# Mutations at the interface between a nanobody and a Bacillus DUF6575 protein

The starting design is a 116-residue nanobody that the model cannot place with confidence on its target, a DUF6575 domain-containing protein from Bacillus. All structures and effects described here are computed predictions, and real binding may differ.

Target sequence: MISIPIEEYLHTVTIHIFDFYDFPLFFITKSKEDKYYLHYFVEDVNKETDKWLFAEISNDERLQLVERKISTLTLLKNLLRNQRLYYLFANHVKEKLNLEQINQDSLNPDDFPENEYFVEYDYISNKKLG

Starting nanobody: QVQLVESGGGLVQPGGRLRLSCAASGFTISSAIMQWYRQSPGTERELVAAINPRGDYTDYGDSVKGRFTISRDNAKTTVYLEMNSLKPEDTATYYCSATRHIEQYWGRGTQVTVSS

Structure prediction before any mutation:
């Protein structure tokens, strides 16, 4: 299991929210060191823990997504191929995070979007994208 | 593939009650916002109720607040709509819907008729 530094993650700021219902379901955070982290909700594992697709992405990848030059599915597939995609298990009651690197053997295909959709709205800027 | 199958519709008198069920398959139901919509002939489809993936946040259309209750049982892959104090205005085809981020899936609907 490969871990990303949790202290760096905890001091990030949410800069884009693409899906929201009660809580953010698809969002990007930014660290003080200008690192960007993608969060894509997968499922509620139990009453305390949610499962996410998670990755550090480049500013270029972020801009391609925001500018609708790349779909969410294509970005996730590229991250998987480059061994940059993780499951993040976030215990929102105890405020604990666990990361598990994903490869072809450990991916549940149902956790990926089925279709090539481009992000349409950003709740942080309150603007339609594209 | 994703399937949503509604059941529990029927004919009921005003003031009556019904319980609708939506059996889900082909995806992880705990990943989805689950909704009930309804539509009468000549009208637009309207949201009746929604429930978040965790099951702890719900939302309702104004005309059904206090009378209808949405719930989910993720272990049984099923969503419910408890309908109480039914009115003739509730007569419609009721559709179960699942939203996984922006991907939305629909059932075929079940008819609810509230009539004297």
């Amino acid at each position: 299991m490969i871990s990303i530094p949790i202290e760096e993650y905890l001091h990030t700021v949410t800069i884009h929210i693409f899906d929201f219902y009660d809580f953010p379901l698809f969002f990007i955070t930014k660290s003080k060191e200008d690192k960007y982290y993608l969060h894509y909700f997968v499922e509620d594992v139990n009453k305390e823990t949610d499962k996410w697709l998670f990755a550090e992405i480049s500013n270029d990848e972020r801009l391609q997504l925001v500018e609708r030059k790349i779909s969410t599915l294509t970005l996730l597939k590229n991250l998987l191929r480059n061994q940059r995609l993780y499951y993040l298990f976030a215990n929102h009651v105890k405020e604990k995070l666990n990361l598990e690197q994903i490869n072809q053997d450990s991916l549940n295909p149902d956790d990926f979007p089925e279709n090539e959709y481009f992000v349409e709205y950003d709740y942080i800027s309150n603007k339609k994208l594209g | 593939q994703v399937q949503l199958v509604e059941s529990g519709g029927g004919l009921v008198q005003p003031g009556g009650r019904l319980r609708l069920s939506c059996a889900a398959s082909g995806f992880t139901i705990s990943s989805a916002i689950m909704q009930w919509y309804r539509q009468s002939p000549g009208t637009e489809r309207e949201l009746v109720a929604a429930i978040n993936p965790r099951g702890d946040y719900t939302d309702y259309g104004d005309s059904v607040k206090g009378r209808f209750t949405i719930s989910r049982d993720n272990a049984k892959t099923t969503v419910y709509l408890e309908m109480n104090s039914l009115k003739p205005e509730d007569t419609a085809t009721y559709y179960c819907s699942a939203t996984r981020h922006i991907e939305q899936y629909w059932g075929r609907g079940t008819q609810v008729t509230v009539s004297s």

Residues are numbered sequentially along each chain, without an antibody numbering scheme. Each trial mutates the nanobody and is compared with the reference, the best design up to that point.

## I102Y/E103V

With I102Y/E103V in CDR3, predicted binding is greatly improved, and this design becomes the reference. The nanobody now has a defined pose. Y102 lies against target D19 and Y117 and hydrogen-bonds to Y123 and the F18 backbone, while V103 only grazes target N115. Both the new ring and the removal of a negative charge near an acidic surface may help, but their contributions cannot be separated.

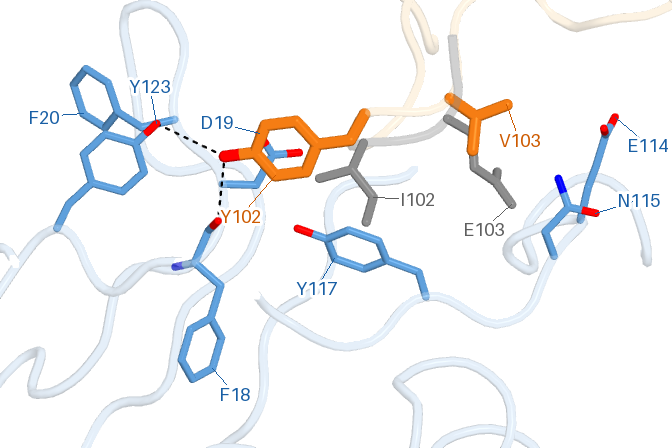
I102Y/E103V near target F18, D19, N115, Y117 and Y123, with old side chains in gray, new ones in orange and target residues in blue. The close-ups each come from a single predicted structure, whose polar contacts are dashed; some don't hold up in repeat predictions, and the text doesn't count them.

## S31T/D56G

The pair S31T/D56G is predicted to be very harmful. In the reference, S31 of CDR1 rests against target E43, and D56 of CDR2 sits near the like charge of target D22. Although glycine removes that potential repulsion, the variant has no reliable pose. A branched side chain at 31 or a looser CDR2 could be responsible.

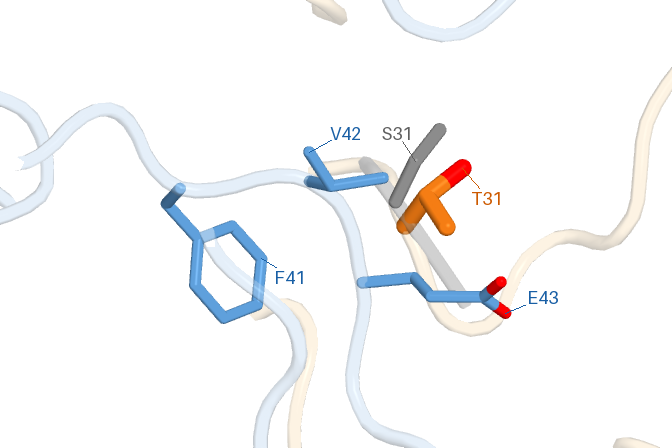
S31T, laid onto the reference pose, near target F41, V42 and E43.

## I29V

The modelled interaction gets stronger with I29V in CDR1, and the mutation is carried forward. Neither isoleucine nor valine touches the target consistently, so the contacts do not explain the gain. The smaller side chain may influence how the loop sits.

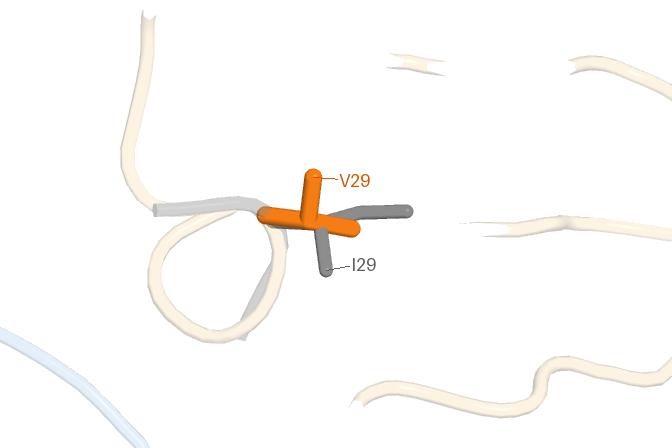
I29V, with no target residue close enough to be drawn.

## P53Q

P53Q in CDR2 sharply reduces predicted binding. Proline lies against target F41, whereas the glutamine variant cannot be placed confidently. A compact, nonpolar ring probably suits this aromatic neighbour and may also hold the loop in shape.

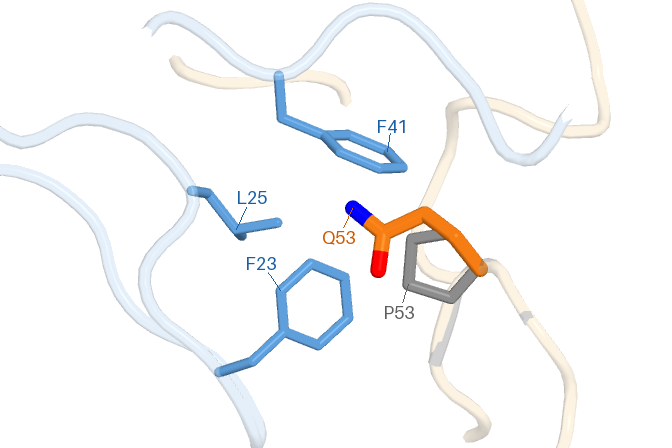
P53Q, laid onto the reference pose, near target F23, L25 and F41.

## S30F/Y102W

Combining S30F in CDR1 with Y102W in CDR3 makes the modelled interaction much weaker. Y102, which in the current reference touches only target D19, gives way to a tryptophan that also reaches F18, Y117 and Y123. However, S30 hydrogen-bonds to target E43 and the D44 backbone, while F30 merely leans on E43. Nanobody T28 also loses its hydrogen bonds to target D110, and S31 its contact with E43. The disruption of CDR1 plausibly outweighs the added contacts, though neither mutation is tested alone.

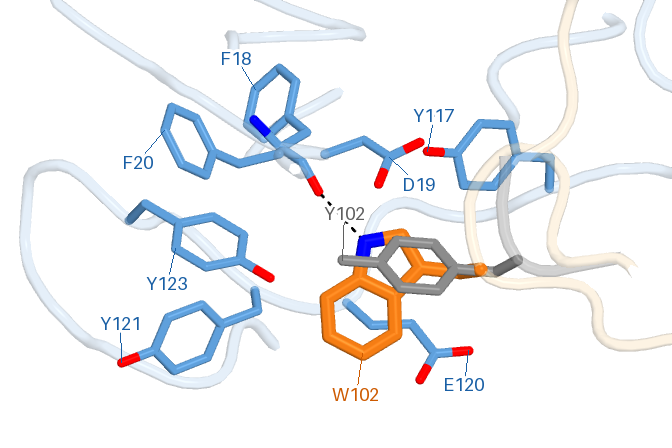
Y102W near target F18, D19, Y117 and Y123.

## S31M/H101L

Predicted binding falls steeply with S31M/H101L, and the pose becomes uncertain. Methionine adds length where S31 meets target E43. In CDR3, H101 lies against target L25, Y40 and F41 and hydrogen-bonds to D19 and the F41 backbone, bonds that a leucine side chain cannot make. Either mutation could account for the loss.

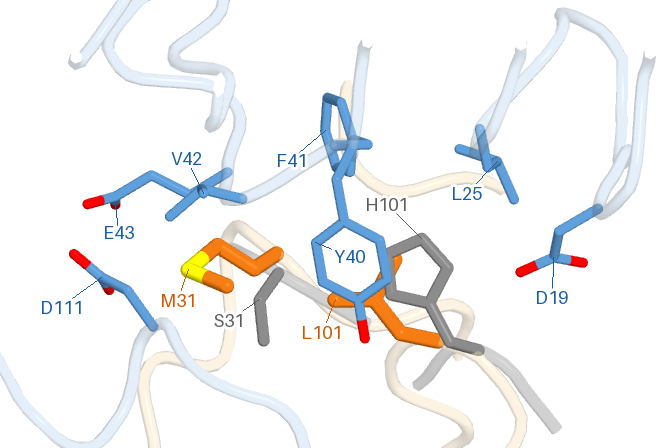
S31M/H101L, laid onto the reference pose, near target D19, L25, Y40, F41 and E43.

## Y102K

Y102K is predicted to be helpful and joins the reference. Like tyrosine, lysine touches target D19, but it also forms a salt bridge with it and lies along Y117. This pairing of charges probably explains the gain. Neighbouring H101 picks up target P113 while giving up L25 and its hydrogen bonds to D19 and F41, which suggests that those contacts are dispensable here.

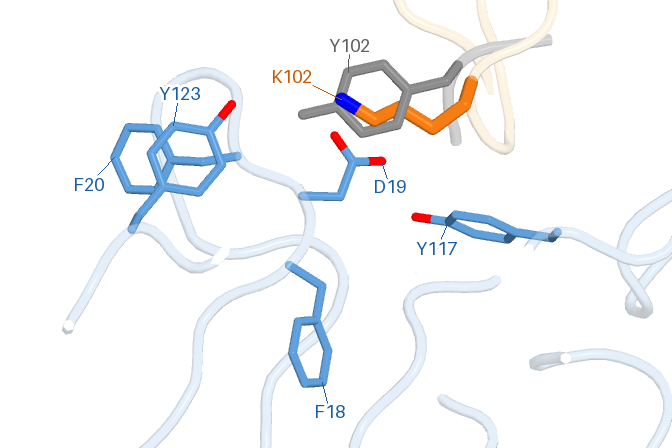
Y102K near target F18, D19, Y117 and Y123.

## A50Y/Y57K

The CDR2 pair A50Y/Y57K leaves predicted binding greatly reduced. In the reference, A50 just brushes target Y21, and Y57 rests against Y21 and D22. Lysine might seem a good partner for D22, yet no dependable pose emerges. Crowding at 50 and the loss of the ring at 57 are both possible causes.

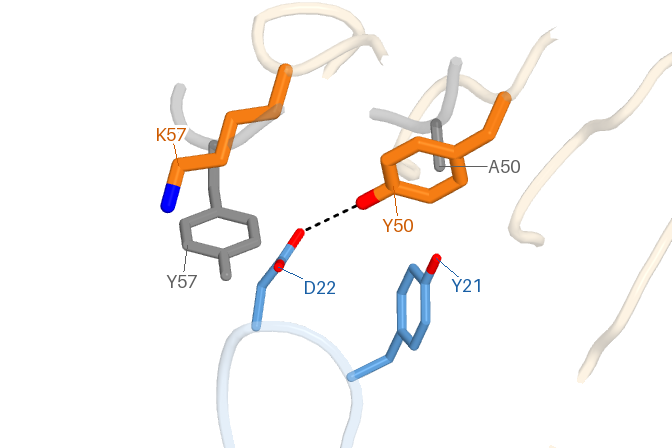
A50Y/Y57K near target Y21 and D22.

## S31F

On its own, S31F in CDR1 is predicted to do substantial harm. Phenylalanine extends the serine's contact with target E43 to V42 and D110, and CDR3 gains contacts too. Nanobody T28, however, loses its hold on E43 and its hydrogen bonds to D110. The ring appears to displace T28, and a need for a small residue would also fit the trials containing S31T and S31M.

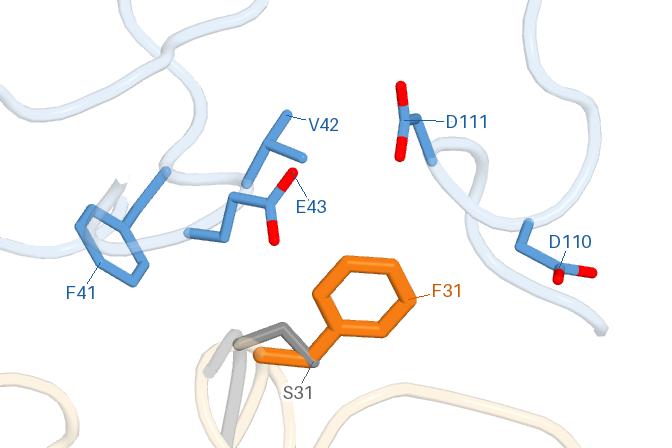
S31F near target V42, E43 and D110.

## N52F

The modelled interaction becomes far weaker with N52F in CDR2. Asparagine sits against target Y21 and hydrogen-bonds to D22. Phenylalanine is larger and cannot supply that bond, which may be why the model no longer settles on a pose.

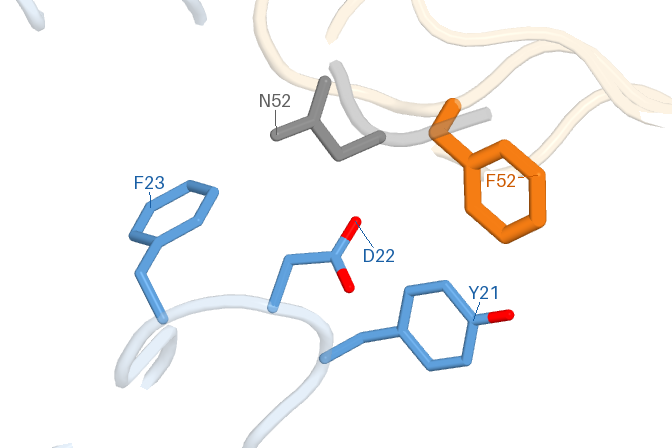
N52F near target Y21, D22 and F23.

## N52R/R100Y

N52R/R100Y also brings a large drop in predicted binding, and the placement is again unreliable. Besides replacing the short asparagine beside target Y21 and D22, it removes R100 of CDR3, which forms salt bridges with target D110 and E114 and hydrogen-bonds to the D110 backbone. Tyrosine cannot pair with those charges, although its share of the loss is unknown.

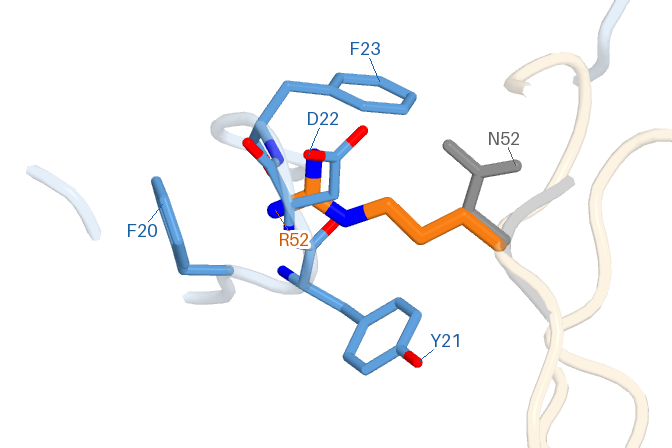
N52R, laid onto the reference pose, near target Y21, D22 and F23.

## N52K

N52K alone is predicted to be severely harmful. Lysine could in principle pair with target D22, but no clear pose replaces the one in which N52 meets Y21 and D22. Since every replacement tried here is larger than asparagine, the position probably needs a close fit that positive charge cannot make up for.

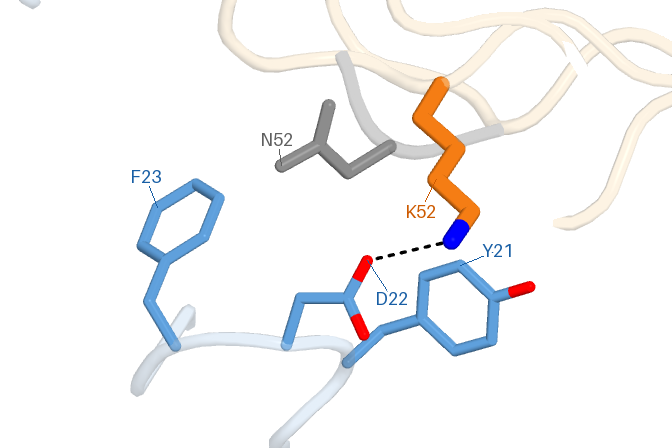
N52K near target Y21, D22 and F23.

## K102W/Y105H

With K102W/Y105H in CDR3, the modelled interaction weakens greatly. Tryptophan hydrogen-bonds to target D19 and touches F26, Y117 and V119, but the salt bridge is gone. H105 keeps the hydrogen bond that Y105 makes to target E114, while nanobody S30 loses some of its hold on target D44. The missing charge may matter, but this trial does not isolate it.

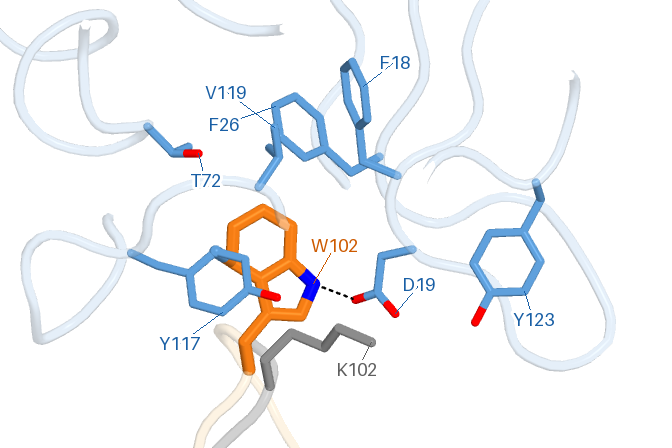
K102W near target D19, F26, Y117 and V119.

## K102M

Predicted binding is reduced by K102M. Methionine, similar in length to lysine, keeps the contacts with target D19 and Y117 but cannot form the salt bridge. This is the clearest indication that the charge itself contributes.

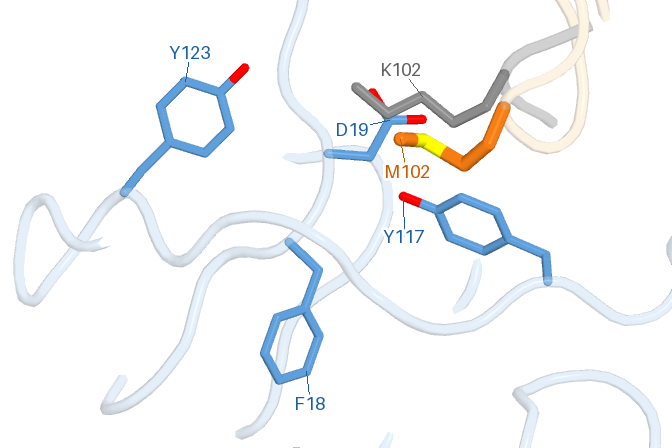
K102M near target F18, D19, Y117 and Y123.

## R54H

R54H in CDR2 is predicted to be harmless, with binding essentially unchanged, and the reference keeps arginine. Both side chains lie against target F23, D44 and H92 and hydrogen-bond to H92. Histidine exchanges the salt bridge with target D50 for a hydrogen bond, and the contacts of nanobody P53 and H101 shift somewhat. A full positive charge therefore seems unnecessary here.

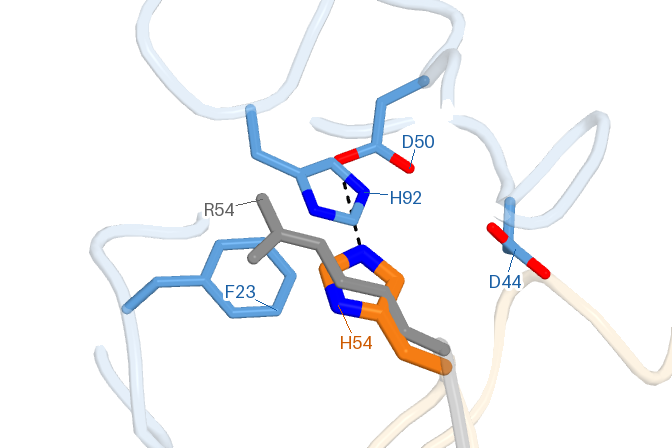
R54H near target F23, D44, D50 and H92.

## R54N/Y57K

Under R54N/Y57K, predicted binding is much reduced and the pose is in doubt. Asparagine may be too short to span target F23, D44, D50 and H92 as R54 does, and lysine removes the ring beside Y21 and D22. Y57K appears in both this trial and A50Y/Y57K, which casts suspicion on it, but it is never tested alone.

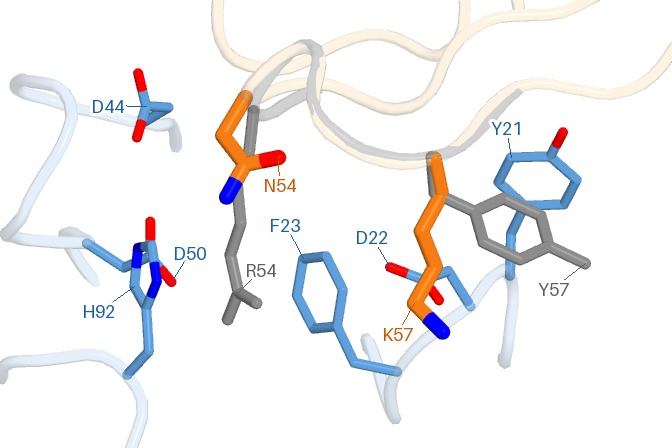
R54N/Y57K, laid onto the reference pose, near target Y21, D22, F23, D44, D50 and H92.

## The final design and what the target favors

The best design overall comes from the Y102K trial and differs from the start by I29V/I102K/E103V. It has a confidently modelled interface and greatly improved predicted binding.

Final nanobody: QVQLVESGGGLVQPGGRLRLSCAASGFTVSSAIMQWYRQSPGTERELVAAINPRGDYTDYGDSVKGRFTISRDNAKTTVYLEMNSLKPEDTATYYCSATRHKVQYWGRGTQVTVSS

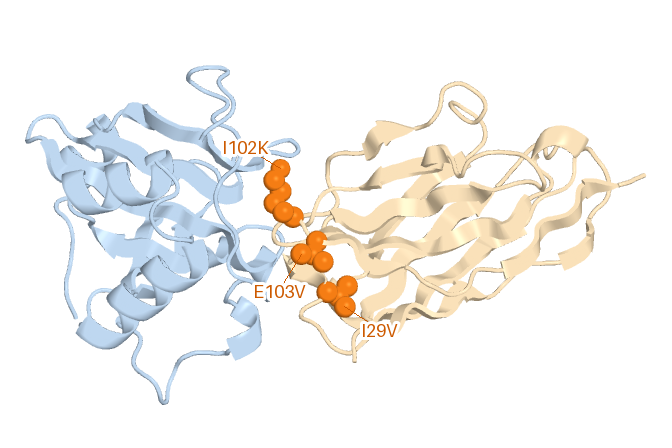
The final complex, with the target in pale blue, the nanobody in pale orange and the side chains that differ from the start as orange spheres.

The predictions favor a binder that meets this acidic, aromatic surface with well-placed positive charges in CDR3. Lysine at 102 pairs with target D19 and does better than tyrosine or methionine. R100 pairs with target D110 and E114, supported by Y105 at E114, while H101 rests on Y40 and P113. These last three nanobody positions are changed only in combination, so their individual importance is less certain.

In CDR1, the predictions favor small polar residues: T28 bonding to target D110, S30 to E43 and D44, and S31 against E43, with valine preferred to isoleucine at 29. In CDR2, they favor the short N52 at target Y21 and D22, P53 against F41, and arginine or histidine at 54, between D50 and H92. Nanobody I33, Y57 and D59 also meet target Y21.

The main changes to avoid are larger side chains at 31 and 52, glutamine at 53, and probably bulk at 30 or loss of the ring at 57. Neither extra contacts nor a positive charge near an acidic residue is enough to improve predicted binding, and both seem least useful where they disturb the existing fit of CDR1 or CDR2.